# Mutational analysis of a nanobody designed against a REP-associated tyrosine transposase

The target is a REP-associated tyrosine transposase from *Cypionkella* sp.

Target sequence: MEQSPLTSVYFTVALRHAGDDLLVLELPRLRAAMQLTQGELAFVMPAWVVLPDHLHCIWQLPAGDADFTTRWRRIMRRFDVSLPKGPRRLAQIMGGERGIWAQDFLAEPIGSTGAMAQRMADLAQDPARHGLVEDAADWPFSSFARRGDLALA

Starting nanobody, numbered sequentially: EVQLVESGGGLVQAGGSLRLSCAASGFTFSTNYFYWYRQAPGKEREWVAAILLFDYTKYADSVKGRFTISRDNSKNTVYLQMNSLKPEDTAVYYCNVLVPDPVSGVDEYWGQGTQVTVSS

Computed backbone of the complex, before any changes:
């Protein structure tokens, strides 16, 4: 019996308004959105980092079911619906904006062991690259965190 | 049953300090994220402070440098230390927690609130 290989994809997903810290502030809602979606449409997430206004992650998707667009749409809608109502959210709606997410997200297939290693290194260093911490391992919202046993999904 | 009970509110002069407490029960305290919100009369409820994973904290700009959120896992209690209080801090302060749930993903719970009044 031959088992099909998994499809690995690197993602960058961002809020529409740079400088927002919503993803970190509302991380329990993002986690819930990911976990509920994962129960419906399978994926494995071996690496992730959540920054205040964007996230990076790597998914491994089943061969024959690599529809990451549907997965992200469900995650984003669940997160949006779960957010506390307040003046900022109302102003975003009244300003004619559609949701809180950037219109597009980056999805880049990972086709080699070398590409995987490079993307892992990029994720690990991203909090320090953004100046959030001096040592990237001190950023708690990451699968690479020194004190991290948090699972995002 | 999840319960959150706020205490420590009262009347204080501008420039003064108060410490609010939120006693929590009915869930695993140490693995959850806690928030303080406040609501002034005639205004929308607004977020004030959060204590997240590994005691990482976030604050609304209006309270940065004056308020400090903390928790004591041994007492199942979250605190809000409020210093340099201003009349605009007058509000009912609410404790809020997000508790993981296998069906809904996450459930949100609120305390009944405690009144803080800052006089000039």
């Amino acid at each position: 019996m031959e088992q099909s290989p998994l499809t690995s994809v690197y993602f960058t997903v961002a809020l529409r308004h740079a400088g927002d810290d919503l993803l970190v502030l509302e991380l329990p809602r993002l986690r819930a959105a990911m976990q509920l979606t994962q129960g419906e449409l399978a994926f494995v997430m071996p690496a992730w980092v959540v920054l205040p206004d964007h996230l990076h992650c790597i998914w491994q998707l089943p061969a024959g079911d690599a529809d990451f667009t549907t997965r992200w749409r469900r995650i984003m809608r669940r997160f949006d619906v779960s957010l506390p109502k307040g003046p900022r959210r109302l102003a975003q709606i009244m300003g004619g904006e559609r949701g809180i997410w950037a219109q597009d997200f980056l999805a880049e297939p990972i086709g080699s062991t070398g590409a995987m290693a490079q993307r892992m290194a990029d994720l690990a260093q991203d909090p320090a690259r953004h100046g959030l911490v001096e040592d990237a391992a001190d950023w708690p919202f990451s699968s690479f965190a020194r004190r991290g046993d948090l699972a995002l999904a | 049953e999840v319960q959150l009970v706020e205490s420590g509110g009262g009347l204080v002069q501008a420039g003064g300090s108060l410490r609010l407490s939120c006693a929590a029960s009915g869930f695993t305290f140490s693995t959850n994220y806690f928030y303080w919100y406040r609501q002034a009369p005639g205004k929308e409820r607004e977020w004030v402070a959060a204590i997240l994973l590994f005691d990482y904290t976030k604050y609304a700009d209006s309270v940065k440098g004056r308020f400090t959120i903390s928790r004591d896992n041994s007492k199942n209690t979250v605190y809000l230390q409020m210093n340099s209080l201003k009349p605009e801090d007058t509000a009912v302060y609410y404790c809020n927690v997000l508790v993981p749930d296998p069906v809904s993903g996450v459930d949100e719970y609120w305390g009944q609130g405690t009144q803080v009044t800052v006089s000039s």

All structures and binding effects reported here are computed predictions, not measurements.

## Trial 1. Pro100Phe

Introduced into the starting design, which is the first reference, Pro100Phe produces a large loss in predicted binding. Pro100, in CDR3, has no stable contact with the target, and the variant cannot be placed reliably, so contacts do not explain the loss. The mutation is discarded.

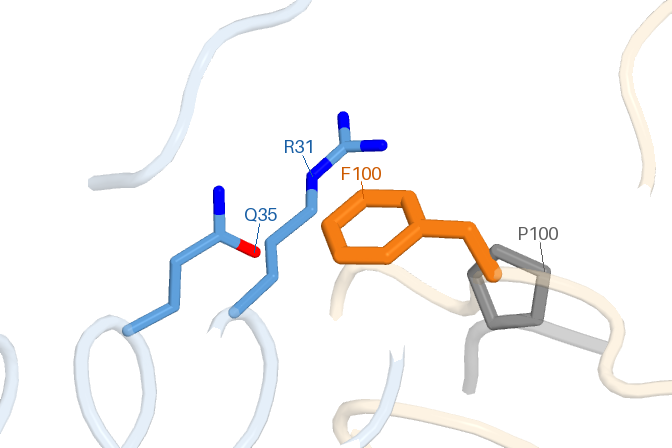
Pro100Phe near target Arg31 and Gln35, with the old side chain in gray, the new one in orange and target residues in blue. Throughout, dashed lines are the polar contacts of just the one model drawn; only those that persist from model to model count as bonds in the text.

## Trial 2. Tyr33Asn

The computed result for Tyr33Asn is a large loss in affinity. In the reference, this CDR1 tyrosine rests against target Pro28. The variant has no dependable binding mode, possibly because a short polar amide cannot replace a ring against the nonpolar proline. The reference stands.

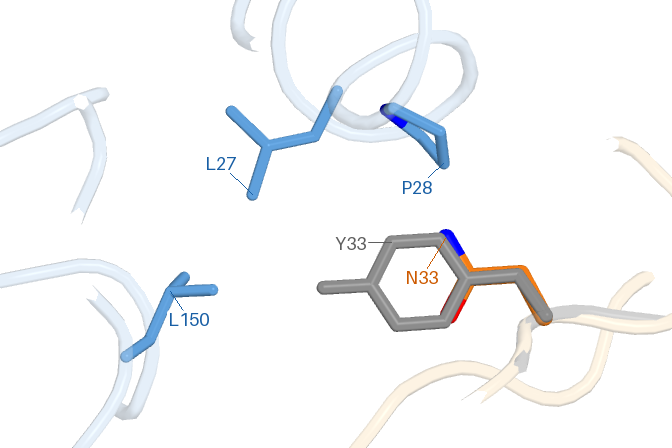
Tyr33Asn, superimposed on the reference pose, with target Leu27, Pro28 and Leu150.

## Trial 3. Tyr33Phe

Variant Tyr33Phe, modelled against the target, shows a gain in affinity. Phe33 keeps the contact with target Pro28 and adds target Leu27. Together with the asparagine result, this suggests that the site suits a hydrophobic ring and has no need of the hydroxyl. The variant becomes the reference.

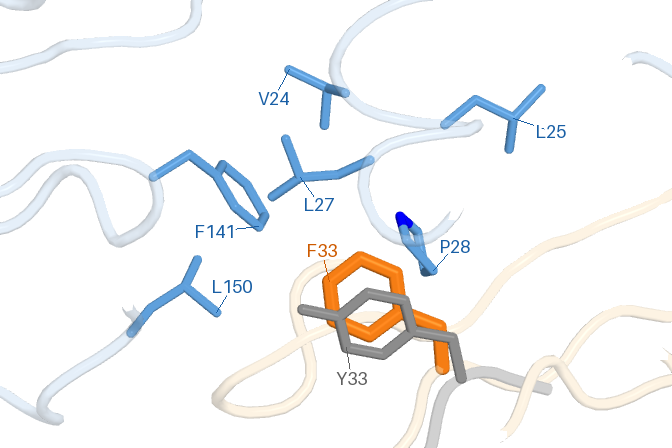
Tyr33Phe among target residues including Leu27, Pro28 and Phe141.

## Trial 4. Leu52Thr, Leu53Trp and Val106Ile

Compared with the reference, the combination of Leu52Thr, Leu53Trp and Val106Ile is predicted to reduce affinity sharply. In CDR2, Thr52 keeps target Phe141 but loses Val24, and Trp53 exchanges target Phe141 and Leu150 for Arg147. In CDR3, Ile106 touches target Pro28 as well as Ala32. Binder Tyr56 gains target Val24, while binder Phe54 loses target Gly148.

Poorer hydrophobic packing around target Phe141 is a plausible cause, although this trial cannot separate the mutations. None is kept.

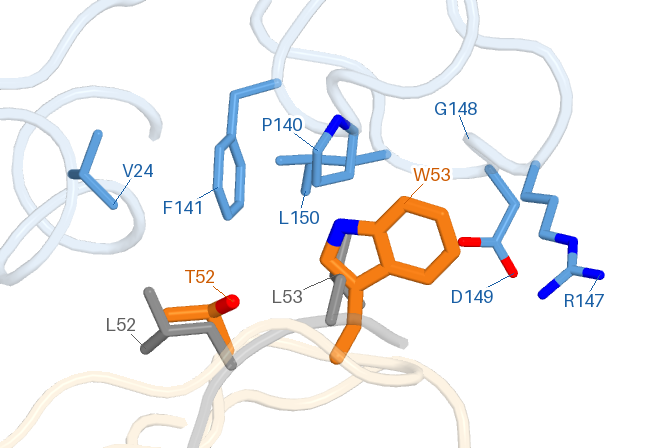
Leu52Thr and Leu53Trp with target residues including Val24, Phe141, Arg147 and Leu150.

## Trial 5. Asn32Asp

Introduced into the reference, Asn32Asp produces a gain in predicted binding. Neither residue at this CDR1 position touches the target consistently, so contacts leave the gain unexplained. The added negative charge might act at a distance or influence the loop's shape. Asp32 joins Phe33 in the reference.

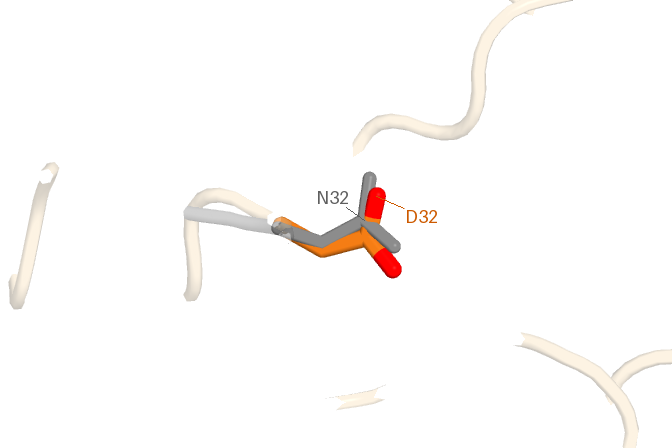
Asn32Asp, with no target residue near enough to be drawn.

## Trial 6. Ser104Asp

The prediction for Ser104Asp is no real difference in affinity. Ser104, in CDR3, only grazes target Leu36, and aspartate forms no lasting contact, so there appears to be little to lose. Serine is retained.

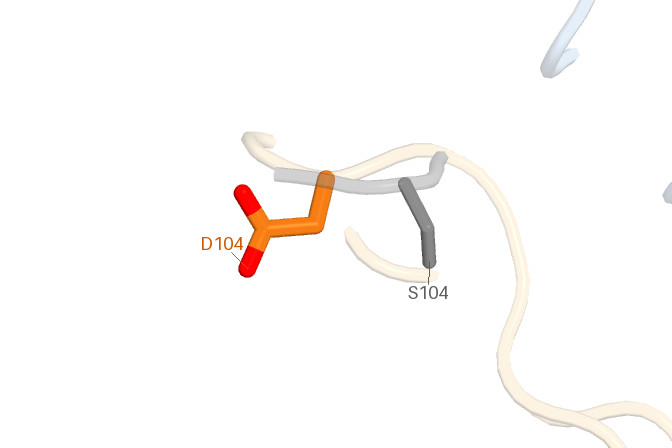
Ser104Asp, with the earlier binder superimposed on the new pose and no target residue within drawing range.

## Trial 7. Lys58Gly, Pro100Phe and Asp101Asn

The variant carrying Lys58Gly, Pro100Phe and Asp101Asn, modelled against the target, shows a gain in affinity. Lys58Gly, in CDR2, removes both packing and a salt bridge with target Asp21. In CDR3, Pro100 only brushes target Arg31, whereas Phe100 lies against target Pro28, Arg31 and Leu150. Position 101 has no stable contact before or after. Binder Leu52 gains target Leu25, and binder Phe33 loses a contact it has with target Phe141 in the reference.

The new aromatic packing may outweigh the lost salt bridge. However, Pro100Phe alone is strongly unfavorable in the starting design, so its effect appears to depend on the surrounding sequence, and no single mutation can be credited. All three enter the reference.

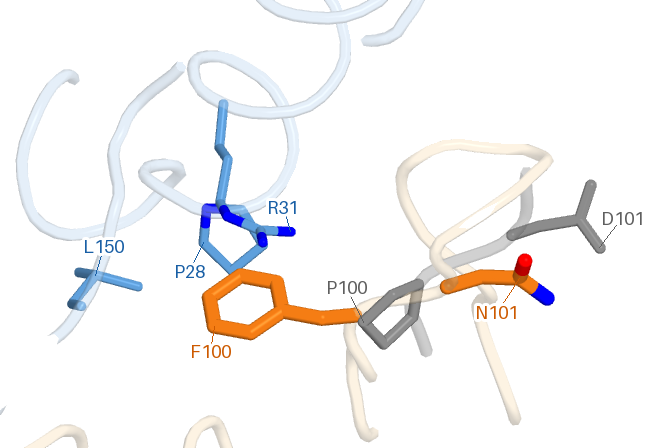
Pro100Phe and Asp101Asn with target Pro28, Arg31 and Leu150.

## Trial 8. Ser104Asn

Ser104Asn, compared with the reference, is predicted to preserve affinity. Serine skims target Ala32 and Leu36, and asparagine holds no contact. As with aspartate, this position seems peripheral to the interface. The reference is unchanged.

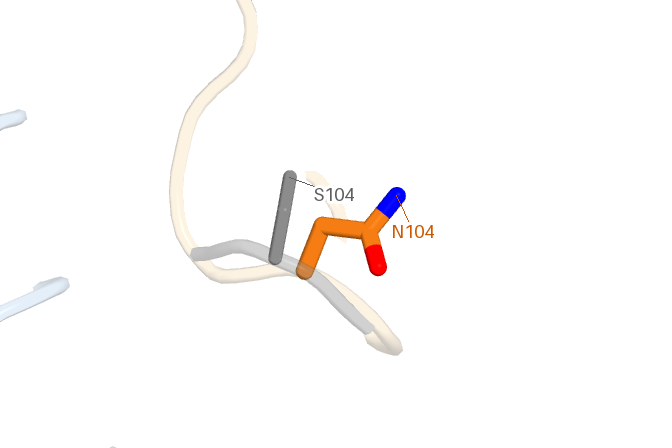
Ser104Asn, with no target residue close enough to appear.

## Trial 9. Phe100Glu

Introduced into the reference, Phe100Glu produces a large loss in predicted binding. Glu100 still meets target Pro28 and Arg31, forming a salt bridge with the latter, but loses target Leu150. Binder Leu53 also parts from target Pro140, and binder Val106 from target Ala32.

Charged groups are costly to remove from water, and the ion pair apparently cannot compensate for the lost nonpolar packing. Phe100 stays.

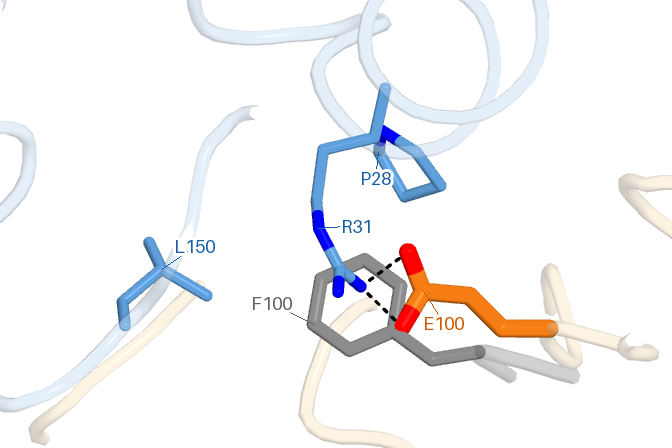
Phe100Glu with target Pro28, Arg31 and Leu150.

## Trial 10. Tyr35Phe, Tyr56His and Phe100Leu

The computed result for Tyr35Phe, Tyr56His and Phe100Leu together is a large loss in affinity. In the reference, Tyr35 of CDR1 contacts target Leu25 and hydrogen-bonds to its backbone. Tyr56 of CDR2 covers target Val24, Trp139 and Phe141, and binder Phe100 covers target Pro28, Arg31 and Leu150.

No reliable complex emerges for the variant. Phe35 lacks the hydrogen-bonding hydroxyl, His56 is smaller and more polar than tyrosine, and Leu100 has no ring; any of these could contribute. All three are discarded.

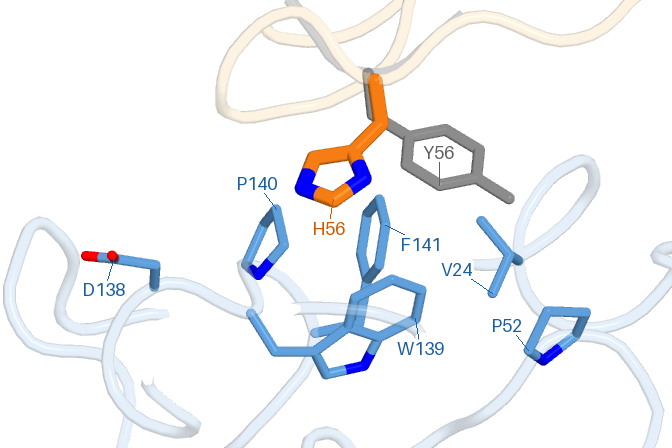
Tyr56His, superimposed on the reference pose, with target residues including Val24, Trp139 and Phe141.

## Trial 11. Val106Ile

Variant Val106Ile, modelled against the target, shows essentially no change in affinity. Ile106 keeps target Pro28 and Ala32 and also reaches target Arg29, without evident benefit. This tolerance suggests that the loss in trial 4 arises from its CDR2 mutations, although the background differs. Valine is retained.

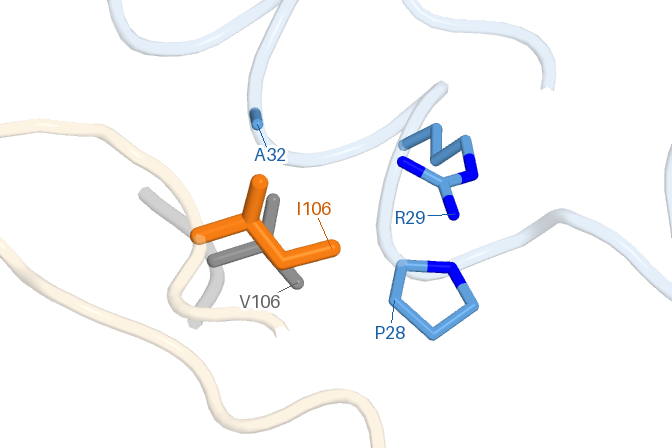
Val106Ile with target Pro28, Arg29 and Ala32.

## Trial 12. Phe54Gly, Phe100Pro and Val106Gly

Compared with the reference, the combination of Phe54Gly, Phe100Pro and Val106Gly is predicted to reduce affinity greatly. In CDR2, Gly54 scarcely reaches target Pro140 and Arg147, against which phenylalanine packs. Binder Pro100 keeps target Arg31 but loses Pro28 and Leu150. Binder Gly106 loses target Pro28 and only grazes Ala32. Target Phe141 gains contact with binder Phe33 and loses binder Leu53.

Removing nonpolar surface at three sites probably accounts for the loss, and the glycines may also loosen the loops. The reference stands.

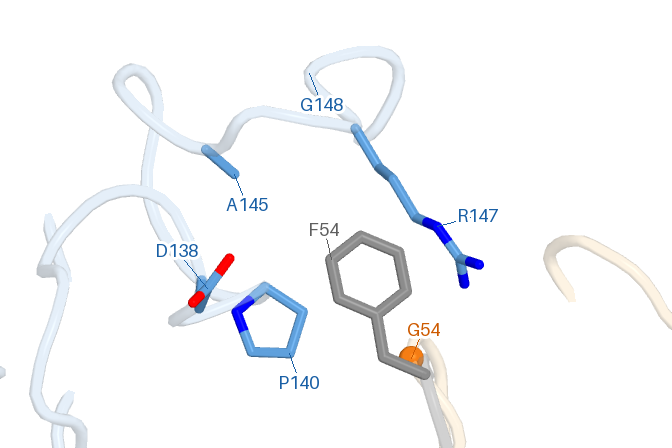
Phe54Gly with target residues including Pro140 and Arg147.

## Trial 13. Leu52Glu, Phe54Met and Val106Tyr

Introduced together, Leu52Glu, Phe54Met and Val106Tyr produce a large loss in predicted binding. In the reference, Leu52 sits against target Val24, Leu25 and Phe141; Phe54 against target Pro140 and Arg147; and Val106 against target Pro28 and Ala32.

The variant's placement is too uncertain to assign contacts. A carboxylate in the hydrophobic surroundings of position 52 is a likely liability, and tyrosine may crowd position 106, but neither effect is isolated. None of the mutations is kept.

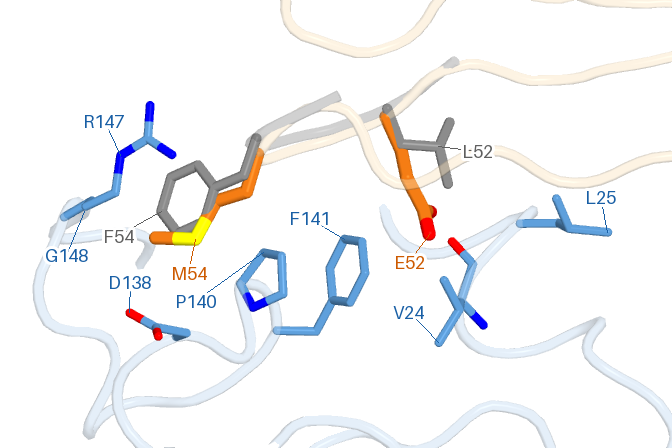
Leu52Glu and Phe54Met, superimposed on the reference pose, with target residues including Val24, Leu25, Pro140, Phe141 and Arg147.

## Trial 14. Leu53Thr

The prediction for Leu53Thr is a loss in affinity. Both side chains at this CDR2 position touch target Pro140 and Phe141, so contacts alone do not explain it. The shorter, more polar threonine may cover these nonpolar rings less well. Leucine stays.

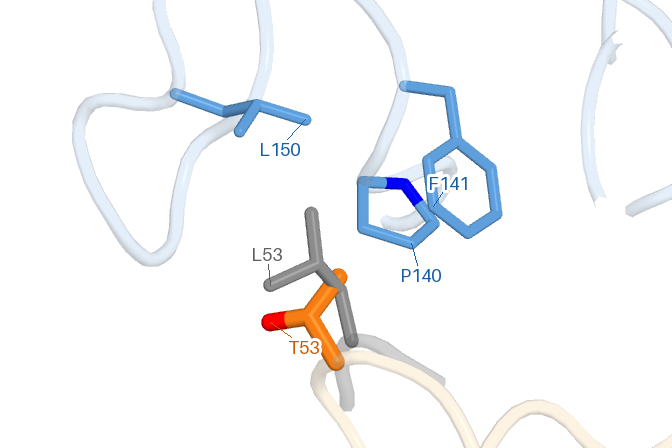
Leu53Thr with target Pro140, Phe141 and Leu150.

## Trial 15. Phe54Val

Variant Phe54Val, modelled against the target, shows about the same affinity as the reference. Val54 maintains the contacts with target Pro140 and Arg147, suggesting that a smaller hydrophobic side chain suffices here. The mutation is not carried forward.

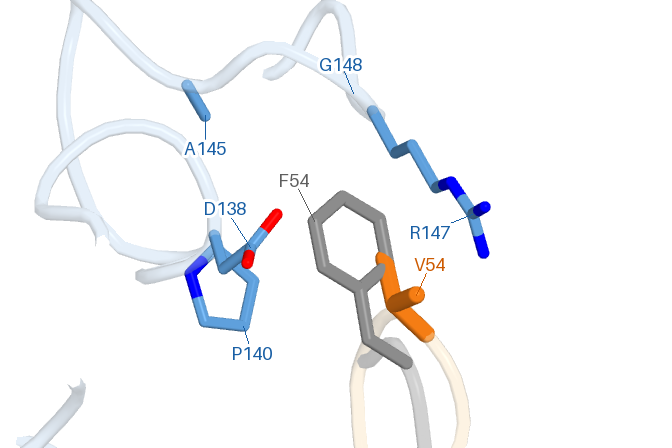
Phe54Val with target residues including Pro140 and Arg147.

## Final design

The best design is that of trial 7, carrying Asn32Asp, Tyr33Phe, Lys58Gly, Pro100Phe and Asp101Asn. It is predicted to bind far better than the starting nanobody, and its interface is modelled with confidence.

Final sequence: EVQLVESGGGLVQAGGSLRLSCAASGFTFSTDFFYWYRQAPGKEREWVAAILLFDYTGYADSVKGRFTISRDNSKNTVYLQMNSLKPEDTAVYYCNVLVFNPVSGVDEYWGQGTQVTVSS

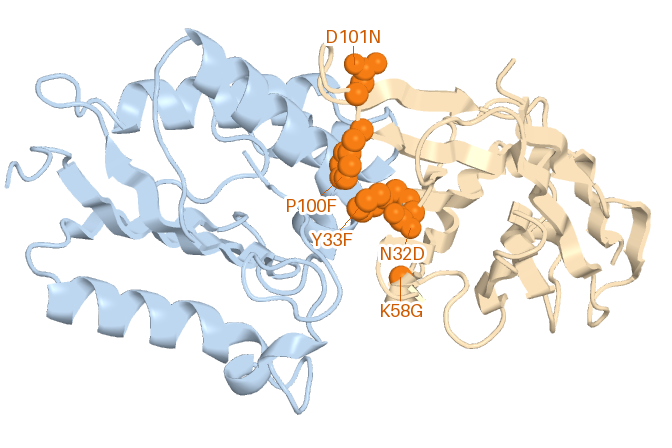
The final complex, with the target in pale blue, the binder in pale orange and side chains that differ from the start as orange spheres.

## What the predictions favor

The predictions favor hydrophobic coverage of two target regions. Along the helical stretch from target Val24 to Ala32, binder position 33 prefers phenylalanine to tyrosine or asparagine, and position 106 accepts valine or isoleucine. Phenylalanine suits position 100 in the final sequence, though not in the starting one. Around target Trp139, Pro140 and Phe141, the favored binder has leucines at 52 and 53, phenylalanine or valine at 54, and tyrosine at 56. Binder Tyr35 supplies a hydrogen bond to the target backbone. Evidence for positions 35, 52 and 56 comes only from combined mutations.

Binder Tyr37, Glu46, Trp47 and Leu98 add packing, and Glu108 forms a salt bridge with target Arg29, but none is tested. Binder Asp32 is favored without stable contact, position 104 tolerates the polar replacements tried, and the salt bridge from position 58 is absent from the best design.

The predictions disfavor replacing interface hydrophobes with polar or charged residues, even where a salt bridge results, and trimming several of these side chains at once.